# Nanobody variants against a bacterial lytic transglycosylase

The surface that this nanobody covered on the catalytic domain of a bacterial lytic transglycosylase was built mostly from helices and loops, with a small contribution from a strand. It mixed aromatic and aliphatic side chains with polar and charged ones.

Target sequence: MDQRFSQSNRRCRRVMLASVLVTLLSGVGAGGRDEPILAWGKKVSPEFKARIVEIARDLKADPDHLMAAIAFETAETFRPDIKNAAGSGATGLIQFMPATARSLGTTTEALAAMSAVEQLTYVHKYLAPYRGKLNEVEDLYMSILWPRAVGKEPEYVLFTQGTRAYDQNKGLDSNRDGKITKREAGSKVRAKLEKGRTPAWRG

Starting nanobody: QWQLVESGGGLVQAGGSLRLSCTASGFDVSDYVMGWYRQTAGNEREWVAFIHPGFPTVYADSVKGRFTISRDNAKNTVYLQMNSLKPEDTAVYYCAAEPQGLSFDSWGQGTPVTVSS

The predicted pose of the binder on its target:
């Protein structure tokens, strides 16, 4: 009873196998052709986006958060050679400081000479110690600004009135209570995340 | 206010050792890249060693294997242990902090080290 179901199963399997084979043959190229859609994606090359996705996957982080932090650090230009004018020597996609660059096995001069895509290798090295801890865009920004605050609550106090750090960052104290919190310090990077996700910049 | 005070310099014979200290006030040394630099007469300051909160320590080629940078967070102090000293190590040694996203331009006053032959 019911050998027709056996034959229809063979025919369904043959059609599915043929579809799988065509997909596998086309899929070698097709998998490499899917361009990710990211916050700020219109500002960067497809190769840059592919590297960001790869780095974010390794870090267990949202690739949009990484794009937002880079947008903030580069004034939305994504240029690998952007320098801080204050004489600090901060350079590139996450404003690497000179001693930090040497600790990563490079220099700010060498970083500035790299393409944006090449420099992402060092962005990855810098963030690697925070793998699995970059759950919010504020955490990713804190790894650059104030590593002690990574994984802390939004109300964690970074700077308190009466310190030089507070005075230099006083404009971040939005509620004027004499404390700068992680939420307040991260607010501009979160704004870059929101902006980068709009149709004008998302791609 | 942020301050860095170096100490421990002096006169020592070649082959000897010194330990330099850098005590910070106004910030925690554990939050920043801390470093030692040195300067000889008529030359620019050159880096010697860095200690990063998240990465291995790094040394200039001329001091690798002889110098060790370390940090004592409880004392808010960074050290430079200098062993097997050579006359070429004669310099004024400076401590500095590298604050990401913060700005200051102060160094410590420096601590002179003289290595006699």
């Amino acid at each position: 009873m019911d050998q027709r179901f056996s034959q229809s199963n063979r025919r369904c399997r043959r059609v599915m196998l043929a579809s799988v084979l065509v997909t596998l043959l086309s899929g070698v190229g097709a998998g490499g052709r899917d361009e990710p859609i990211l916050a700020w994606g219109k500002k960067v090359s497809p190769e840059f986006k592919a590297r960001i996705v790869e780095i974010a996957r390794d870090l267990k982080a949202d690739p949009d958060h990484l794009m937002a932090a880079i947008a903030f650090e580069t004034a939305e230009t994504f240029r690998p050679d952007i320098k801080n004018a204050a004489g600090s020597g901060a350079t590139g996609l996450i404003q690497f400081m000179p001693a930090t660059a040497r600790s990563l096995g490079t220099t700010t001069e060498a970083l500035a000479a790299m393409s944006a895509v090449e420099q992402l290798t060092y962005v990855h090295k810098y963030l690697a110690p925070y793998r699995g801890k970059l759950n919010e865009v504020e955490d990713l920004y804190m790894s650059i600004l104030w590593p002690r605050a990574v994984g802390k609550e939004p109300e964690y106090v970074l700077f308190t009135q009466g310190t030089r750090a507070y005075d230099q960052n006083k404009g971040l104290d939005s509620n004027r209570d004499g404390k700068i919190t992680k939420r307040e310090a991260g607010s501009k990077v979160r704004a870059k995340l929101e902006k980068g996700r709009t149709p004008a910049w998302r791609g | 206010q942020w301050q860095l005070v170096e100490s421990g310099g002096g006169l020592v014979q070649a082959g000897g050792s010194l330990r330099l200290s850098c005590t910070a006030s106004g910030f925690d040394v554990s939050d920043y890249v801390m470093g030692w630099y040195r300067q000889t007469a008529g030359n620019e300051r050159e880096w010697v060693a860095f200690i990063h909160p998240g990465f291995p320590t790094v040394y200039a080629d001329s001091v690798k294997g002889r110098f060790t940078i370390s940090r004592d967070n409880a004392k808010n102090t960074v050290y430079l242990q200098m062993n097997s000293l050579k006359p070429e190590d004669t310099a004024v040694y400076y401590c500095a902090a590298e604050p990401q996203g913060l700005s200051f331009d102060s160094w410590g006053q420096g601590t002179p080290v003289t290595v006699s032959s």

All structures and binding outcomes here came from a structure prediction model, and none was measured in an experiment. Residues are numbered sequentially along each chain, not by an antibody scheme.

## F55→N

In the binder's CDR2, F55 lay against target S103, L104, K125, Y126 and P129. With asparagine in its place, the variant was far less likely to bind, by the model, and the starting design stayed. No reliable pose emerged, but a small amide probably could not cover this largely nonpolar patch as the ring had.

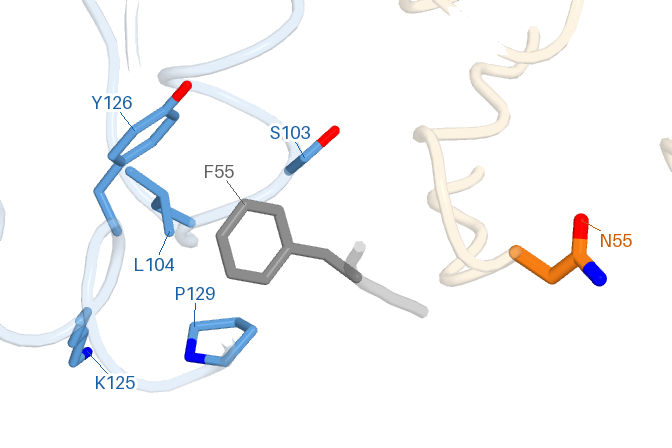
F55→N laid onto the earlier pose, with the old side chain in gray, the new one in orange and target S103, L104, K125, Y126 and P129 in blue. Dashes in these pictures mark polar contacts in a single prediction; the description keeps to bonds found in a majority of the models.

## D31→F

Binder D31, in CDR1, formed a salt bridge with target R148. The model rated the phenylalanine variant less likely to bind than the start, and it was dropped. Its placement on the target was uncertain, though the loss of a charge partner for the arginine was a plausible cause.

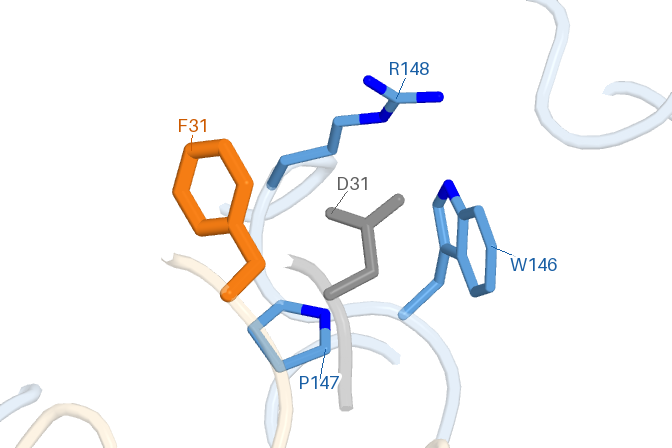
D31→F beside target W146, P147 and R148.

## V33→A

Also in CDR1, V33 rested on target A99. Trimming it to alanine made binding less likely in the prediction, so valine remained. The model settled on no dependable arrangement. Presumably a lone methyl group was too short to meet the equally small target side chain.

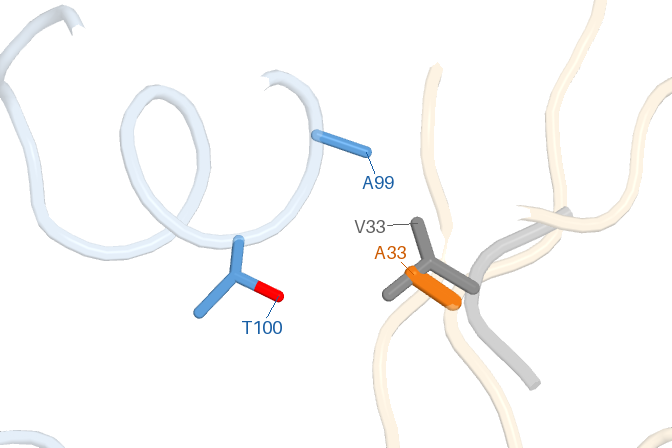
V33→A with target A99 and T100.

## H52→Y

H52 of the binder's CDR2 touched target T100 and S103. Tyrosine left the nanobody much less likely to bind, by the model, and was not kept. There was no trustworthy pose to inspect, but the larger ring may have crowded the target helix.

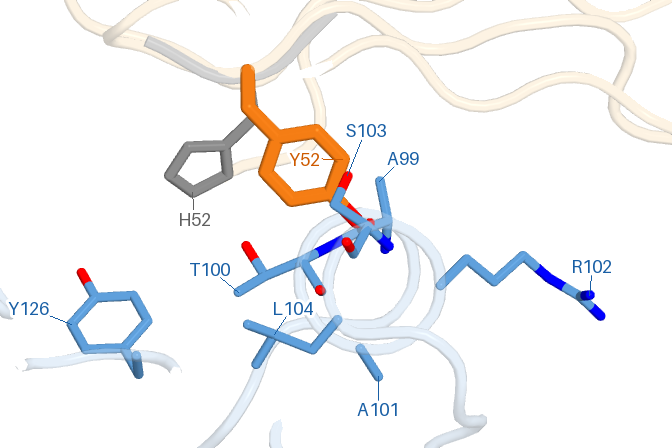
H52→Y laid onto the earlier pose, near target A99 through L104 and Y126.

## S103→K

The binder's own S103, in CDR3, only grazed target R164 and Q168. With lysine there, the model judged the variant far more likely to bind, and it became the best design so far.

Binder K103 formed a salt bridge with target E73 and lay along target A90 and Q95. Nearby, binder G101 gained a backbone-to-backbone hydrogen bond with target I144. Lysine probably supplied both the reach and the charge to pair with the glutamate, which may have helped seat the rest of the loop.

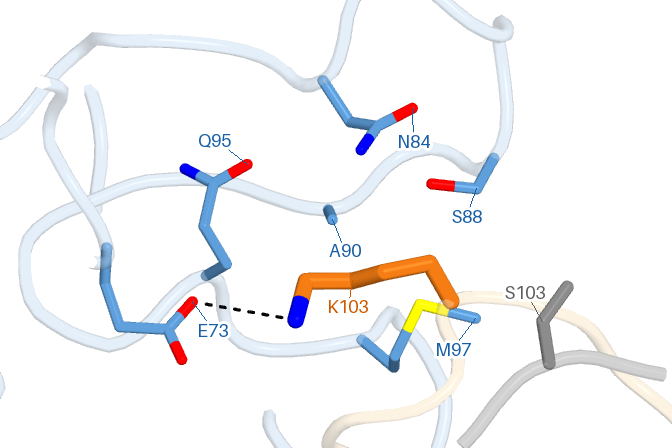
S103→K, with the old binder laid onto the new pose, among target E73, N84, S88, A90, Q95 and M97.

## F104→I

In the design carrying K103, the neighboring F104 leaned on target R164 and Q168. Changing it to isoleucine lowered the predicted likelihood of binding, and phenylalanine stayed.

Isoleucine touched target A165 instead. Binder Q100 lost its hydrogen bonds to the backbone of target Q95 and M97, although some contacts appeared elsewhere. A flat ring probably suited the long arginine and glutamine side chains better than a branched aliphatic group did.

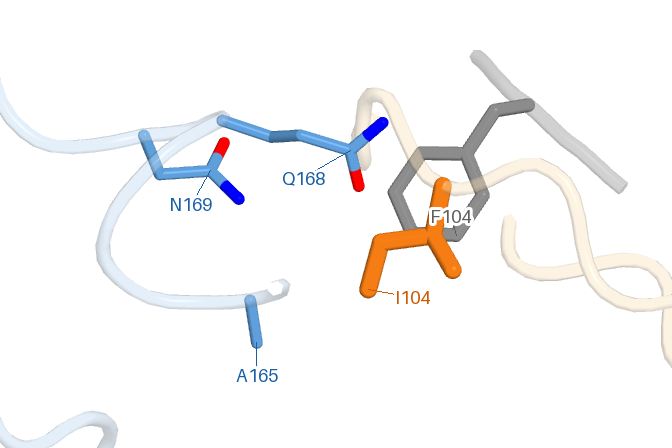
F104→I, with the old binder laid onto the new pose, near target A165, Q168 and N169.

## L102→I

Binder L102, in CDR3, sat in a hydrophobic patch formed by target L145, W146, F159 and A165. Its isomer isoleucine gave a variant less likely to bind, by the model, and was set aside.

I102 kept most of that patch but lost target A165, and binder K103 lost its salt bridge and its packing. Branching closer to the backbone may have shifted the loop enough to displace the lysine next door.

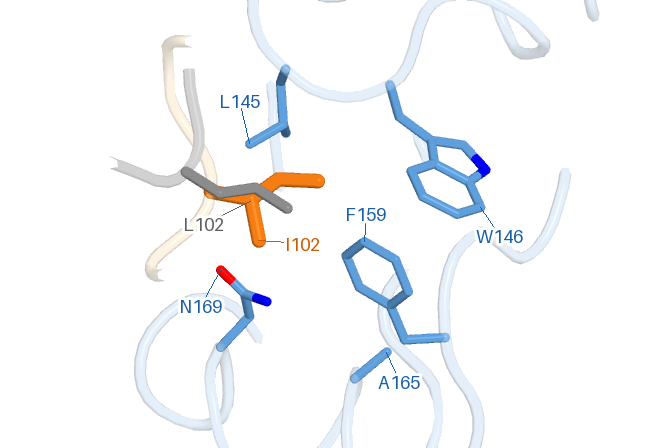
L102→I among target L145, W146, F159, A165 and N169.

## G101→R

The backbone of binder G101 was hydrogen-bonded to that of target I144. According to the model, arginine here made binding less likely, so glycine was retained.

R101 lay against target L145, but the backbone bond was gone, as was the salt bridge from binder K103 to target E73. Glycine's small size and flexibility probably let CDR3 approach more closely than a bulky residue allowed.

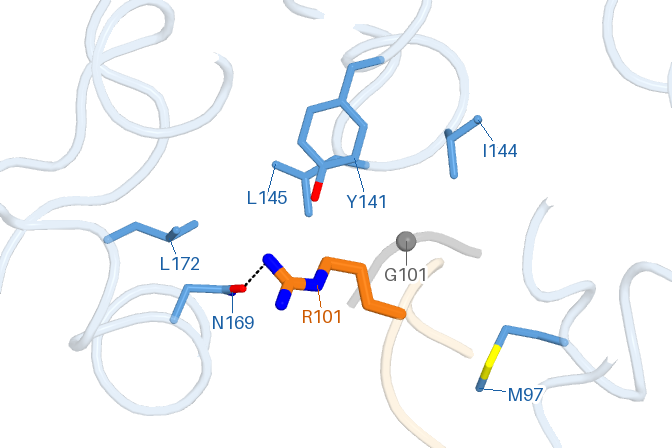
G101→R with target M97, Y141, I144, L145, N169 and L172.

## F50→Y

Back in CDR2, F50 covered target A99 and R102. Tyrosine added only a hydroxyl group. The variant was far less likely to bind, by the model, and was discarded.

Y50 touched the same target residues, yet in CDR3 binder K103 lost its contacts with target E73, A90 and Q95. The local contacts did not explain so large an effect, though the hydroxyl may have nudged the binder's overall position.

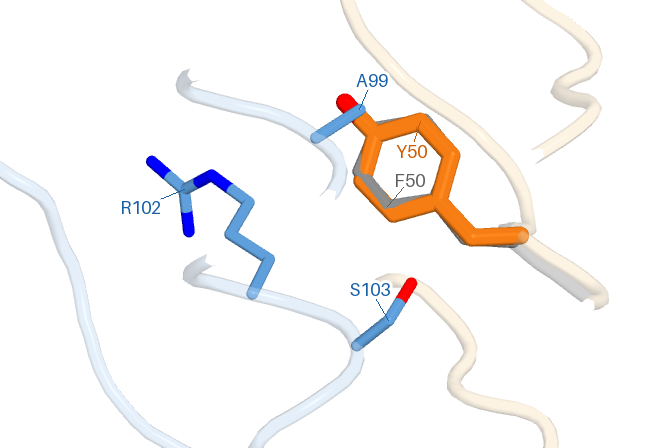
F50→Y beside target A99, R102 and S103.

## Y32→F

Binder Y32, in CDR1, lay against target W146 and P147. Removing its hydroxyl made the nanobody more likely to bind in the prediction, and F32 joined K103 in the best design so far.

F32 still met target W146, while binder V58 lost contact with target R102. No new contact accounted for the improvement. A plain ring may simply have suited the nonpolar surroundings better.

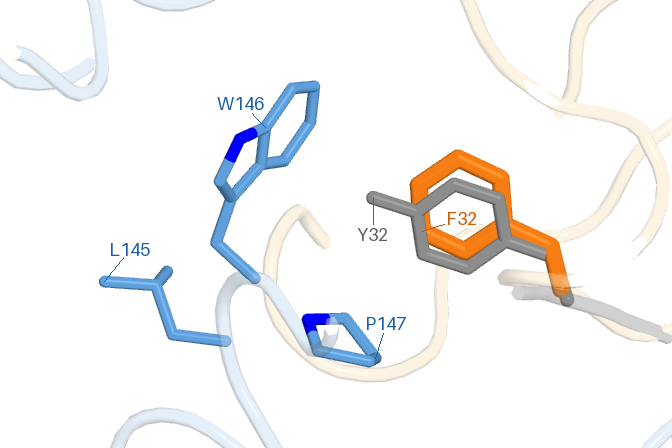
Y32→F near target L145, W146 and P147.

## F50→Q

Binder F50, still resting on target A99 and R102, was next changed to glutamine. The model found this variant less likely to bind than the best design so far, and the ring stayed.

Q50 made hydrogen bonds to target R102 and S103 and to the backbone of A99. However, binder V33 lost its packing on target A99 and T100, and binder E98 no longer touched target M97. The new bonds, which had to compete with water, probably did not repay the lost packing.

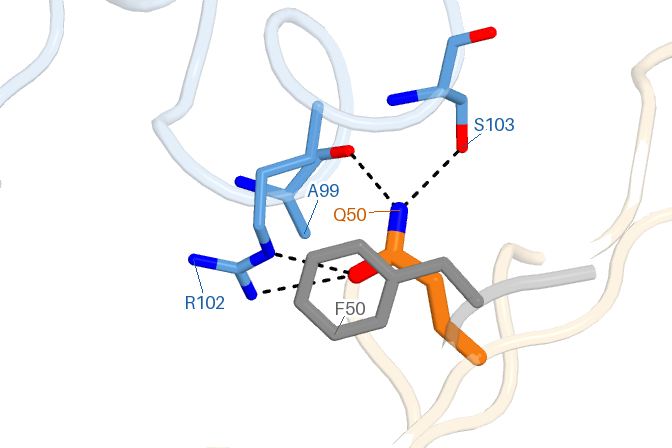
F50→Q with target A99, R102 and S103.

## F55→R

At this stage, binder F55 contacted target S103, L104, Y126 and P129. Arginine made predicted binding far less likely and was not carried forward. As with asparagine, the model could not place the variant with confidence. That both a short and a long polar residue fared poorly suggested a need for hydrophobic surface rather than size alone.

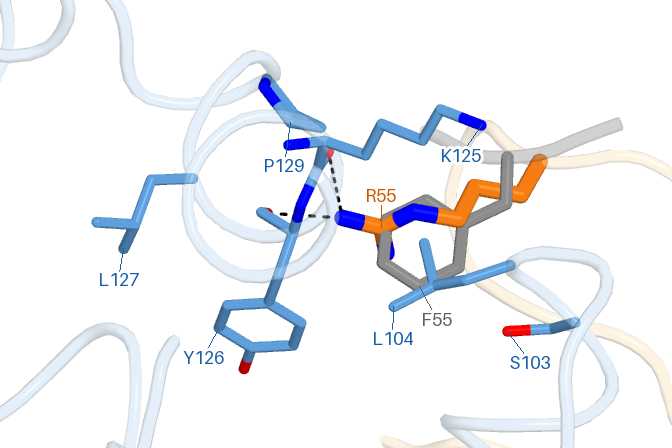
F55→R among target S103, L104, K125, Y126, L127 and P129.

## K103→H

Binder K103 paired with target E73 and lay along target A90, Q95 and M97. The histidine variant was much less likely to bind, by the model, so lysine remained.

H103 touched only target S88. Histidine is shorter than lysine and mostly uncharged at neutral pH, so it probably lacked the same reach and charge that the original serine did.

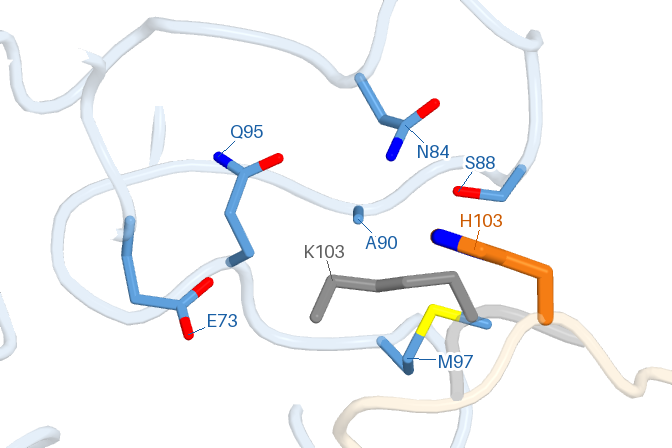
K103→H with target E73, N84, S88, A90, Q95 and M97.

## F104→E

This mutation put glutamate where binder F104 had met target R164 and Q168. Binding became far less likely in the model, and the best design so far was unchanged.

E104 hydrogen-bonded to target Q168 but formed no salt bridge with target R164, and binder L102 lost contact with target W146. Together with the isoleucine result, this suggested that the site favored a broad aromatic face, even over a charge opposite to the arginine's.

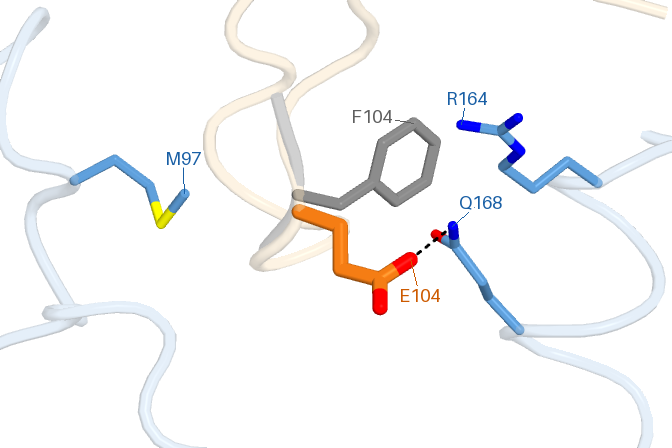
F104→E near target M97, R164 and Q168.

## P99→S

In CDR3, binder P99 made only glancing contact with target M97. With serine, the variant was more likely to bind, by the model, and became the best design so far.

S99 likewise only brushed the methionine, and the changes lay elsewhere. Binder D31, H52 and F55 gained contacts with target W146, S103 and K125, respectively, while a few other contacts disappeared. Releasing proline's backbone constraint may have let the loops settle differently, but the contacts gave no clear explanation.

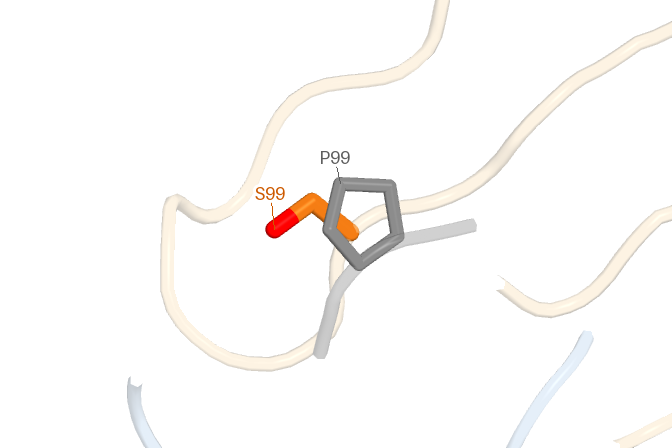
P99→S, with no target residue close enough to be drawn.

## T57→P

Binder T57, in CDR2, had no consistent contact with the target. The proline variant was about as likely to bind as the best design so far, by the model, and was not adopted. Proline made no lasting contact either, which probably explained the tolerance.

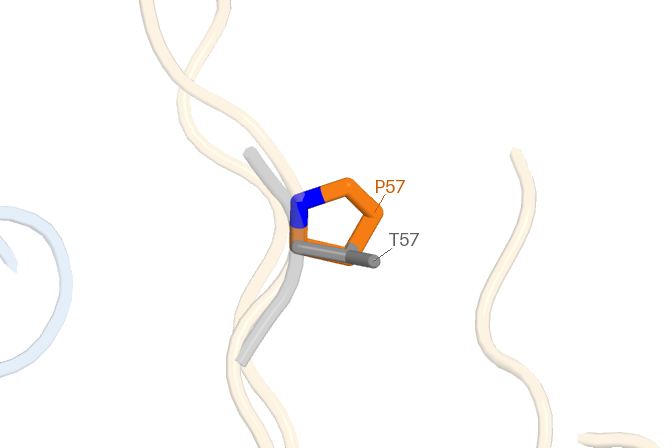
T57→P, with no target residue near enough to be shown.

## S30→D

Binder S30, in CDR1, also lacked a stable partner on the target. Aspartate left the predicted likelihood of binding essentially unchanged, and serine was kept. D30 formed no steady contact, perhaps because the nearby target R148 was already paired with binder D28 and D31.

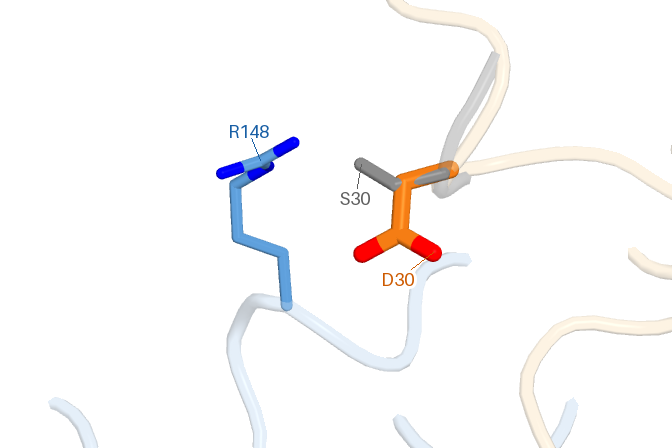
S30→D with target R148.

## The best design overall

The best design combined S103→K, Y32→F and P99→S. By the model, it was far more likely to bind than the start, and its interface was predicted with confidence.

Final sequence: QWQLVESGGGLVQAGGSLRLSCTASGFDVSDFVMGWYRQTAGNEREWVAFIHPGFPTVYADSVKGRFTISRDNAKNTVYLQMNSLKPEDTAVYYCAAESQGLKFDSWGQGTPVTVSS

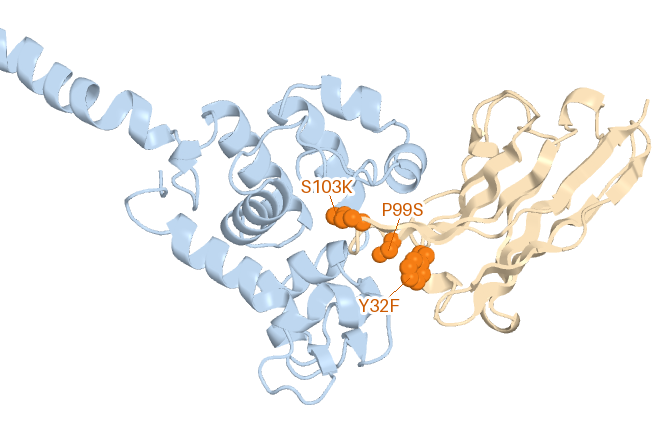
The whole final complex, with the target in pale blue, the binder in pale orange and the side chains that differ from the start as orange spheres.

## What the target wanted from a binder

In CDR3, the predictions favored lysine at position 103 to reach target E73, glycine at 101 to bond with the backbone of target I144, leucine at 102 against target F159 and A165, and phenylalanine at 104 on target R164. Serine was preferred to proline at 99. Binder E98 and Q100 hydrogen-bonded to the target stretch from I94 to T100, although neither was varied.

In CDR1, the favored design placed acidic D28 and D31 beside target R148, phenylalanine at 32 on target W146, and valine at 33 on target A99. In CDR2, the predictions preferred phenylalanine at 50 and 55, and histidine over tyrosine at 52. Binder positions 30 and 57 were indifferent to the mutations tried.

The predictions argued against trading interface phenylalanines for polar or charged residues, even where new hydrogen bonds formed, and against adding bulk at binder positions 52 and 101. They also disfavored the seemingly conservative F50→Y and L102→I, both of which came with the loss of the salt bridge between binder K103 and target E73.